Biochemist: A tyrosine on one of the target's helices lies among several nanobody side chains at this site. The target is a pentatricopeptide repeat-containing protein from Solanum, possibly just one domain.

Target sequence: MEKRISRKARTAYASLISLHTNLQNKDEVFRIWKEMKSIFRKVNDIEYSCIISSLLKQGEFGEAMNLYSEWEAVSVTKDTRIANLILAAYIKPK

Starting nanobody: QVQLVESGGGLVQAGGSLRLSCAASESSFRIYLMGWFRQAPGPEREFVATILLSSGVTYYRNSVKGRFTISRDNAKNTVYLQMNNMKPEDTAVYYCAAGARNRFSPSEWLDYWGQGTQVTVSS

A model of the two together, with the target as the first chain:
Amino acid sequence: MEKRISRKARTAYASLISLHTNLQNKDEVFRIWKEMKSIFRKVNDIEYSCIISSLLKQGEFGEAMNLYSEWEAVSVTKDTRIANLILAAYIKPK
Amino acid sequence: QVQLVESGGGLVQAGGSLRLSCAASESSFRIYLMGWFRQAPGPEREFVATILLSSGVTYYRNSVKGRFTISRDNAKNTVYLQMNNMKPEDTAVYYCAAGARNRFSPSEWLDYWGQGTQVTVSS
Repeated sequence: MEKRISRKARTAYASLISLHTNLQNKDEVFRIWKEMKSIFRKVNDIEYSCIISSLLKQGEFGEAMNLYSEWEAVSVTKDTRIANLILAAYIKPK
Repeated sequence: QVQLVESGGGLVQAGGSLRLSCAASESSFRIYLMGWFRQAPGPEREFVATILLSSGVTYYRNSVKGRFTISRDNAKNTVYLQMNNMKPEDTAVYYCAAGARNRFSPSEWLDYWGQGTQVTVSS
């Protein structure tokens, strides 16, 4: 049960996503992500990387691509690290 | 459904160059990335190069870095693989691949493959 939280609570959400990723609870990962987006006015590259990495680890490439496209539309950075996560996951055996 | 058509394969001497093309058909799918894989005699296809169509970001197998270049022409739904300084170890059937989503079933990711084009590098 997550409540309104400080900037350091972004780390807590990342830890919850990691926990449920390891437990293979993809529905809970999505629920945590949706709550995170409702609490924070702006989601940073780190949070996008976290959720994208979680979805890729769970074999949810399509949903990871959805979030990548969302990030790309709002990102002002030129950092290619998130793109590299997507491409590296694509080439692995499925 | 996406159809991928490769062209440009053939025989080349070591040190030579070839340029492969892959055109994707129009469809109800959105194509997010395309790439090249290859298969020498054996059961597994090996990664060569991929490109994200939205940004143009590329990723290469280490053994082809600096020799091969993947590029795109989004207006033609086409990607290219420029292969320079070719080596006998590059001999393989080269397959174009596309990662796409069906607009009518957006929860699933789909991989499409071309028929393959033979590339042979003579020593």

Structural biologist: Every structure and binding outcome here is computed, and none comes from an assay. Numbering is sequential along each chain, without an antibody scheme. That tyrosine is target Y90, met by nanobody L33, F37, T50 and D111. CDR2 covers target Y68, A83, L87 and I91, while CDR3 reaches F61, G62, M65 and N66.

Biochemist: Is the Y32P+S54K+T58E nanobody predicted to bind more strongly or weakly than the start?

Structural biologist: Far more weakly, with no reliable pose. Y32 originally rests on target M65, S54 hydrogen-bonds to target E72, and T58 is peripheral. Proline may distort CDR1, but the three effects are inseparable.

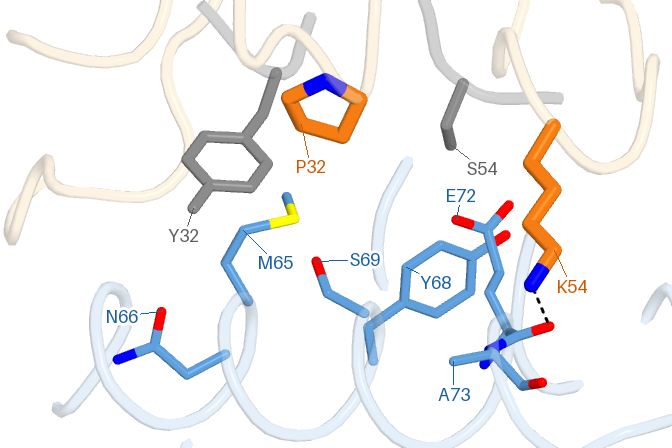
S54K and Y32P near target M65 and E72, with old side chains gray, new ones orange and target residues blue. These views use one predicted model apiece and draw its polar contacts as dashes; the text counts only contacts that most of the models share.

Biochemist: Up, down or flat: what does V57F+Y59R do to predicted binding?

Structural biologist: Up. The larger F57 keeps valine's contacts with target A83 and L87 and adds T80 and N84. R59 trades tyrosine's packing against target I91 for A88, stays on L87, and hydrogen-bonds to N84. Fuller coverage of this helix probably helps. This becomes the working design.

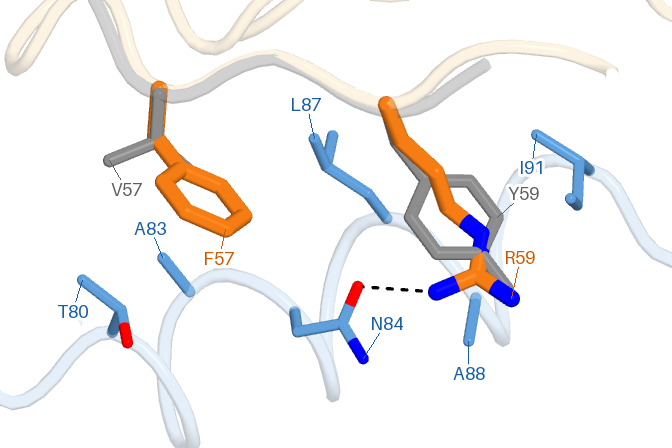
V57F and Y59R beside target T80, A83, N84 and L87.

Biochemist: Would Y32D+L52F+P106F+W109T make a stronger or weaker candidate?

Structural biologist: Much weaker, it seems, and the model cannot place it confidently. Y32 and W109 both cover target M65 in the working design, so small polar replacements plausibly strip that hydrophobic patch. L52, lying against target Y68, A83 and L87, also changes, as does the marginal P106.

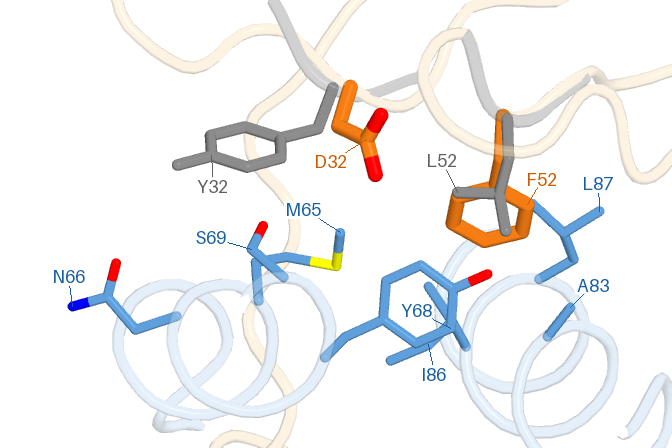
L52F and Y32D laid onto the earlier pose, near target M65, Y68 and L87.

Biochemist: Is G99T+R101H deleterious to binding?

Structural biologist: Yes, severely, in the prediction; no dependable pose emerges. G99 only grazes target Y90, while R101 lies against target G62 and hydrogen-bonds to N66. Histidine may fall short, or branched threonine may strain CDR3.

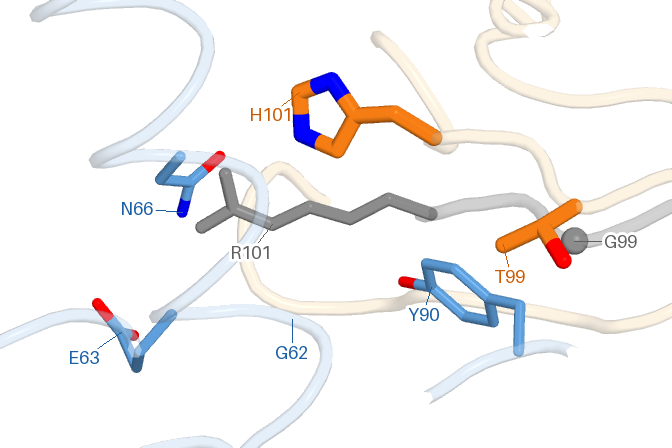
R101H and G99T near target G62, N66 and Y90.

Biochemist: True or false: R30Y+T50E+L52Y changes predicted binding very little.

Structural biologist: False; it deteriorates sharply, and the pose is uncertain. R30 is peripheral, but T50 touches target Y90, where glutamate would bring charge into greasy surroundings. Tyrosine may also crowd L52's place against target A83 and L87.

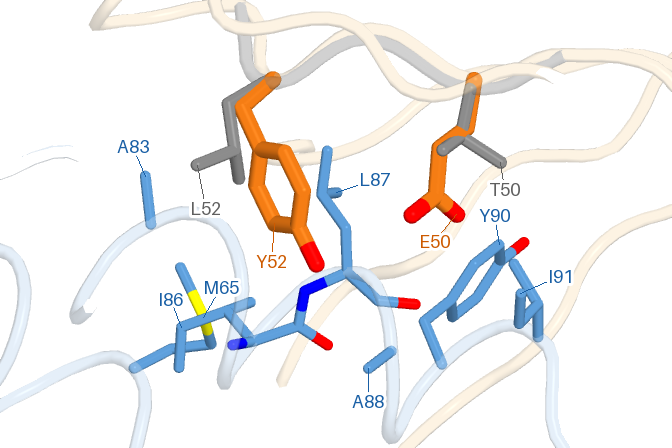
L52Y and T50E laid onto the earlier pose, near target A83, L87 and Y90.

Biochemist: Does Y32F+L33F+F57P weaken the modelled interaction?

Structural biologist: Yes, greatly, leaving no trustworthy pose. Proline removes the F57 ring that spans target T80 to L87. Y32 loses only a hydroxyl, while L33 gains bulk against target L87 and Y90. No single cause stands out.

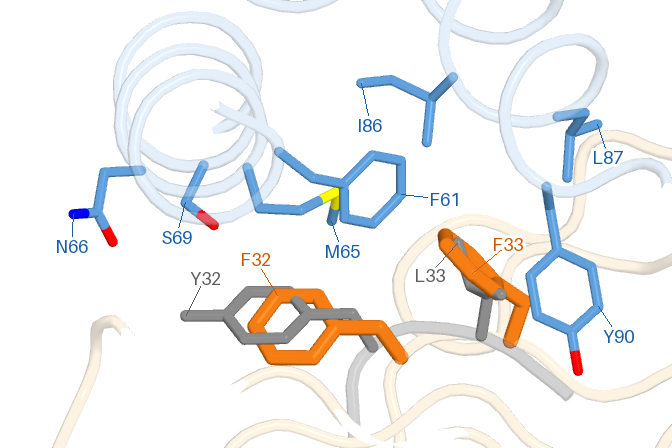
L33F and Y32F near target M65, L87 and Y90.

Biochemist: Is T50L+S55R+G99L+W109Y expected to be a stronger or weaker binder?

Structural biologist: Stronger, and it becomes the working design. L50 extends threonine's contact with target Y90 to L87 and I91. Where serine hardly reaches, R55 hydrogen-bonds to the target backbone at E72, S75 and T77. L99 fills space beside target F61, M65 and Y90. Y109 gives up target F61 but keeps G62 and M65 and hydrogen-bonds to N66. Any of these could contribute, and R59's bond to target N84 is lost along the way.

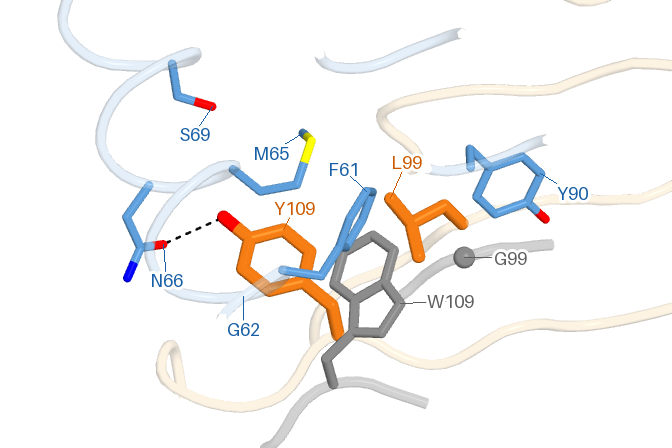
W109Y and G99L beside target F61, M65, N66 and Y90.

Biochemist: Does R55N+L99Q+R101G+Y109P send predicted binding up, down or nowhere?

Structural biologist: Far down, and the pose shifts. N55 bonds to target Y68 and E72 but misses the S75 and T77 backbone. Polar Q99 retains only target Y90, and neither G101 nor P109 bonds to target N66. Several anchors go together.

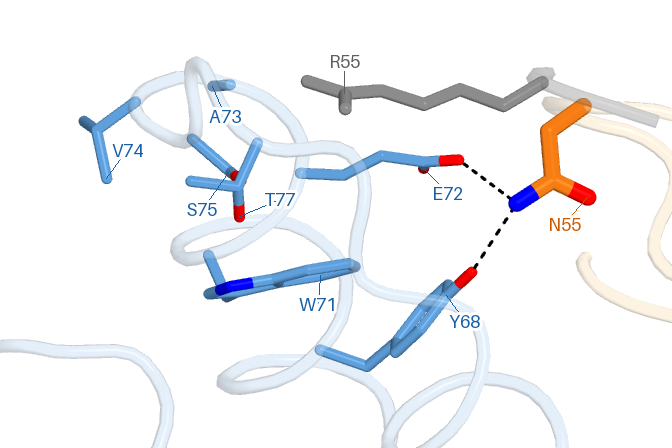
R55N near target Y68, E72, S75 and T77.

Biochemist: Would R55N+R59Y+F104S be a stronger or weaker candidate?

Structural biologist: Far weaker, it seems. Y59 touches target L87 and I91 just as arginine does, and position 104 makes no lasting contact either way. That makes N55 the likeliest cause: it bonds to target E72 but no longer reaches the loop beyond. R101 also loses target N66.

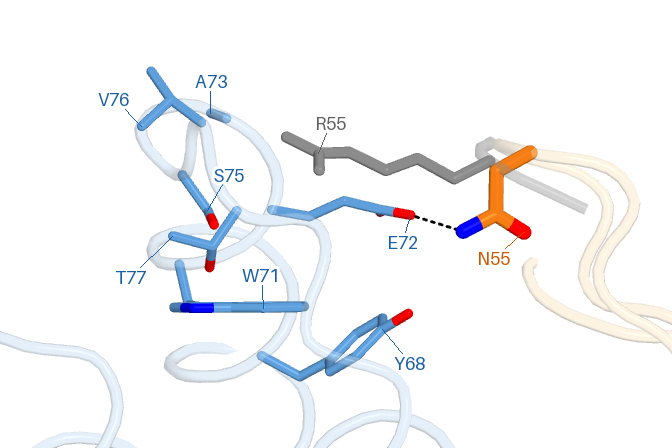
R55N beside target E72, S75 and T77.

Biochemist: Is L52R+A98S predicted to be deleterious?

Structural biologist: Yes, strongly. Leucine nestles against target Y68, A83 and L87, whereas arginine merely brushes the first two. Position 98 stays marginal, so I suspect the charge in a hydrophobic spot. New framework contacts with target K94 do not compensate.

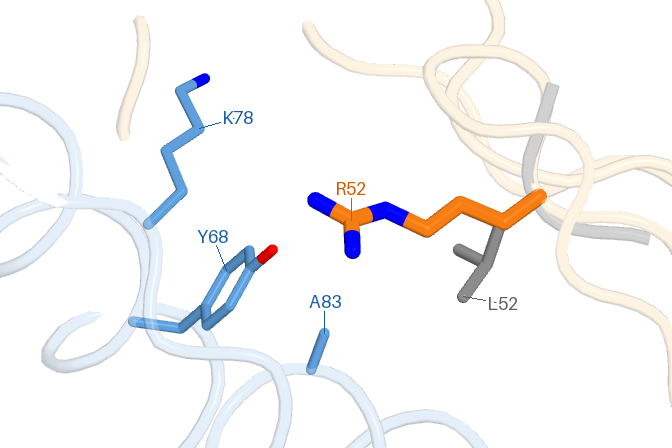
L52R near target Y68, K78 and A83, with the old binder laid onto the new pose.

Biochemist: True or false: R30K+T58S+R101Y+Y109L leaves binding much the same.

Structural biologist: False; predicted binding deteriorates. Positions 30 and 58 remain peripheral. L109 still covers target G62 and M65 and adds F61, but cannot hydrogen-bond through its side chain, and Y101 finds no steady partner. Losing both bonds to target N66 is a plausible cost.

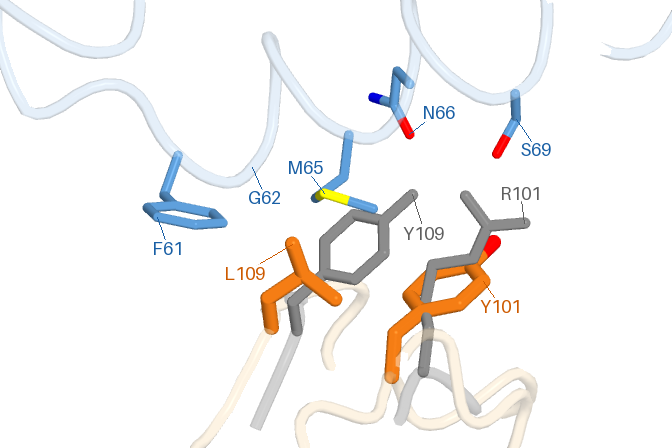
Y109L and R101Y near target G62, M65 and N66.

Biochemist: Does L33I+L50T+R55P+Y109E weaken the interaction?

Structural biologist: Yes, heavily, in the model. I33 preserves leucine's contacts, but T50 lets go of target L87 and I91, P55 cannot make arginine's backbone bonds, and E109 touches only target F61, abandoning G62, M65 and N66.

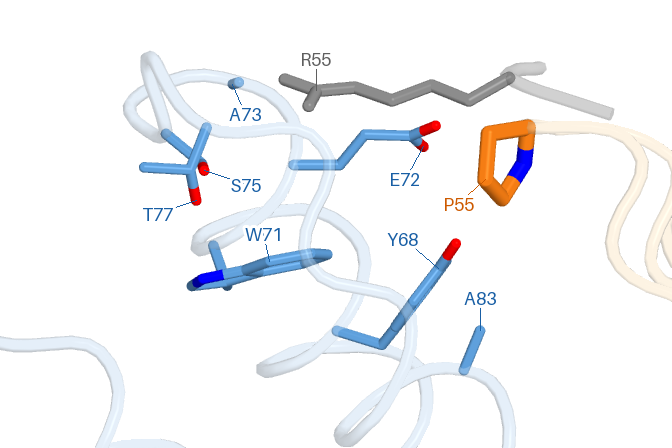
R55P near target E72, S75 and T77.

Biochemist: Is L33W+R55T+D111S predicted to bind more strongly or weakly?

Structural biologist: Far more weakly, without a credible pose. Tryptophan may be too large for L33's place against target L87 and Y90. The trial also removes R55's long reach and the D111 carboxylate that bonds to target Y90.

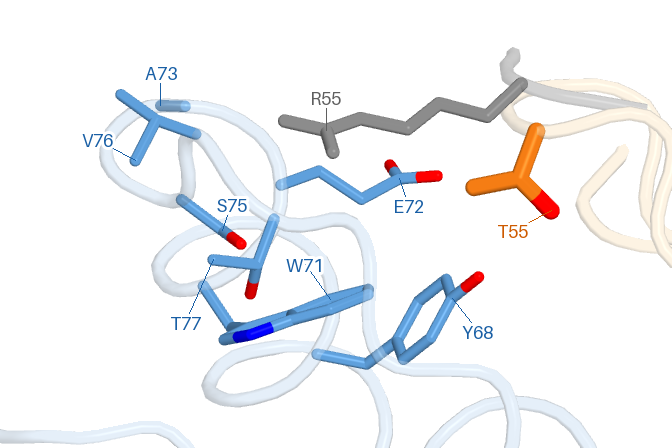
R55T near target E72, S75 and T77.

Biochemist: Up, down or flat for S54T+R59K+L99F+R101Y?

Structural biologist: Flat, by prediction, so the working design stays. T54 keeps the bond to target E72, and K59 the packing on target L87 and I91. The pose shifts: F99 loses target F61 and M65, but Y101 now covers G62 and M65 and bonds to N66. Gains and losses may cancel.

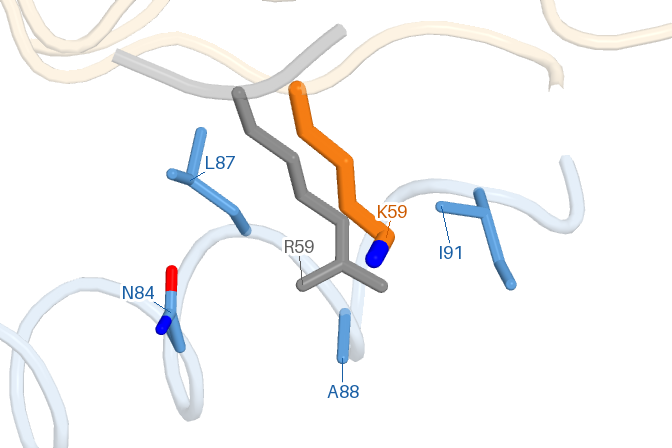
R59K beside target L87 and I91.

Biochemist: Would L33I+L50P+S54H make a stronger or weaker candidate?

Structural biologist: Stronger, it seems, and it is the new working design. P50 retains target L87, Y90 and I91, I33 keeps Y90 but loses L87, and H54 packs against target E72 in place of serine's hydrogen bond. D111 moves from target Y90 to K94. These contacts do not clearly explain the gain.

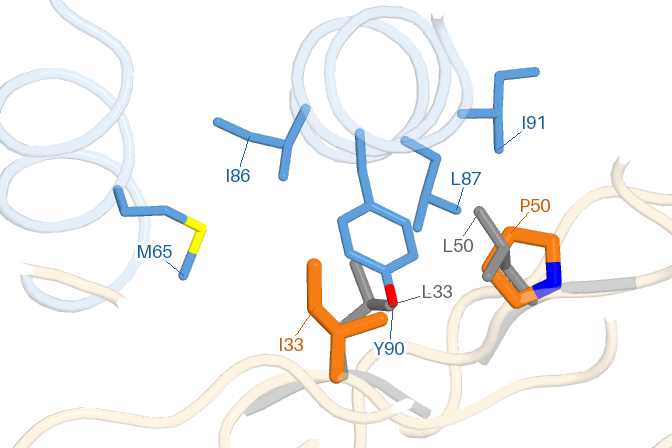
L50P and L33I beside target L87, Y90 and I91.

Biochemist: Is L52S+L99N+R101S deleterious?

Structural biologist: Yes, very, according to the prediction. S52 loses leucine's packing on target Y68, A83 and L87, N99 drops target F61 and M65, and S101 loses target N66. Small polar groups probably leave both hydrophobic patches poorly covered, despite new backbone hydrogen bonds elsewhere.

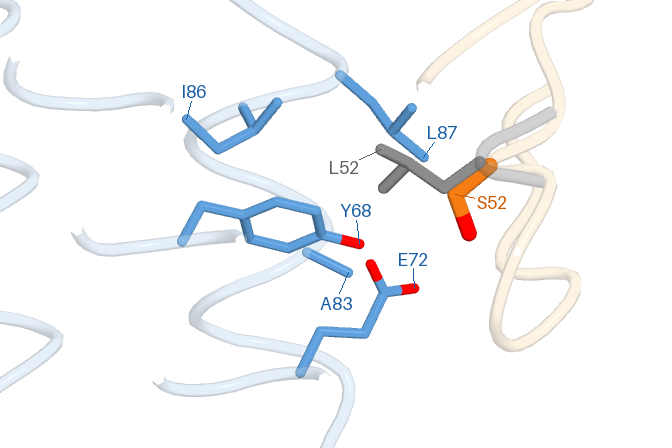
L52S near target Y68, A83 and L87.

Biochemist: True or false: P50T+R55S+R59Y+Y109W changes predicted binding very little.

Structural biologist: True, and the working design stays. T50 loses target L87 and I91, and S55 loses the loop bonds. However, Y59 preserves arginine's packing, W109 covers target G62, M65 and S69 while bonding to N66, and R30 gains a salt bridge to target E72. These may offset the losses, so R55 is not indispensable.

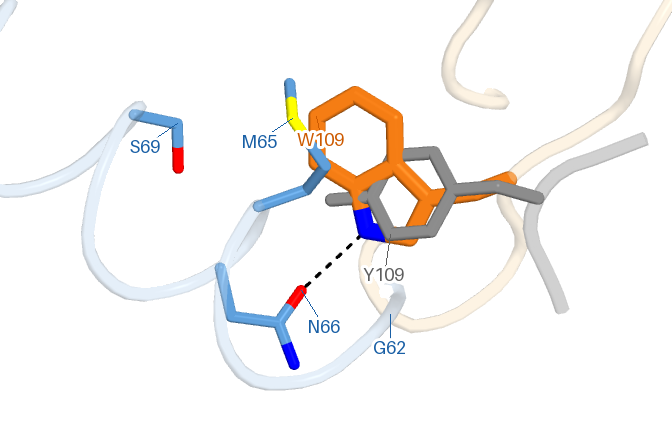
Y109W beside target G62, M65, N66 and S69.

Biochemist: Does Y32I+P50T+L52I+R55G weaken the modelled interaction?

Structural biologist: Yes, considerably. I52 keeps leucine's partners, but I32 slips off target M65, T50 holds only target Y90, and G55 loses the loop. Positions 50 and 55 shed much the same contacts as in the previous trial, here with nothing gained in return.

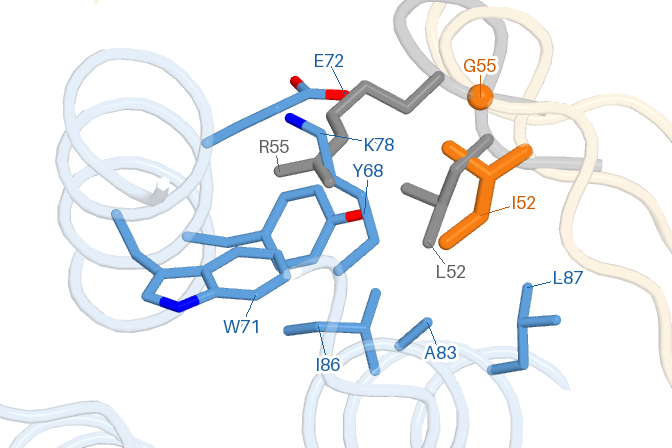
L52I and R55G near target Y68, E72, A83 and L87.

Biochemist: Is L52F+L99F+R101S+Y109P a stronger or weaker binder in the prediction?

Structural biologist: Weaker. F52 adds target M65 and I86 to leucine's contacts, and F99 keeps target F61, M65 and Y90. But S101 and P109 both give up target N66, and nanobody E108 comes close to the like charge of target E60. The extra packing apparently cannot make up for that.

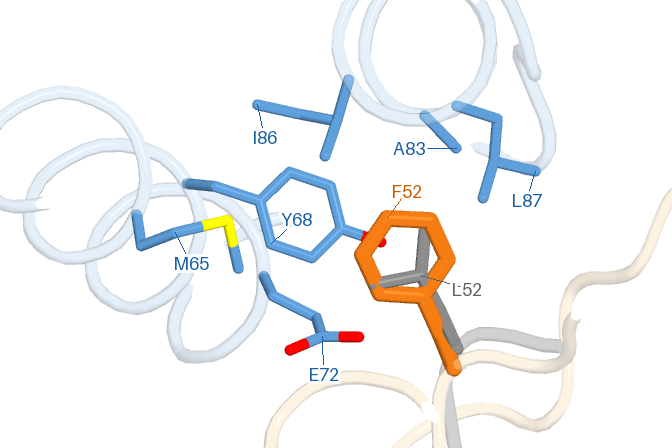
L52F beside target M65, Y68, I86 and L87.

Biochemist: Which design comes out best overall?

Structural biologist: The working design, carrying L33I+T50P+S54H+S55R+V57F+Y59R+G99L+W109Y. It is predicted to bind far better than the start, with a confidently modelled interface.

Final nanobody: QVQLVESGGGLVQAGGSLRLSCAASESSFRIYIMGWFRQAPGPEREFVAPILLHRGFTRYRNSVKGRFTISRDNAKNTVYLQMNNMKPEDTAVYYCAALARNRFSPSEYLDYWGQGTQVTVSS

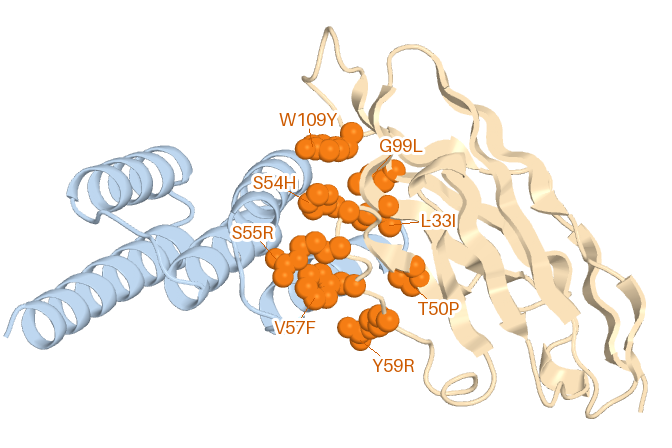
The final complex, with the target pale blue, the binder pale orange and side chains that differ from the start as orange spheres.

Biochemist: What does this target want from a binder?

Structural biologist: The predictions favor broad hydrophobic coverage with polar anchors around it, though mutations always come in groups, so individual roles are inferred. Target L87, Y90 and I91 suit nonpolar side chains at nanobody 33 and 50, supported by framework F37 and F47. Nanobody L52 fits against target Y68, A83 and L87, and F57 covers T80 and A83. Position 59 accepts arginine, lysine or tyrosine.

Target M65 is best met by nanobody Y32, a hydrophobic residue at 99, and tyrosine or tryptophan at 109, which also hydrogen-bonds to target N66 alongside R101. At the edges, nanobody R55 reaches the target backbone at S75 and T77, H54 rests on target E72, and D111 pairs with target K94.

The predictions argue against charge at 50 or 52, polar side chains at 52 or 99, large aromatics at 33, shortening 55 without compensating contacts, and losing both bonds to target N66.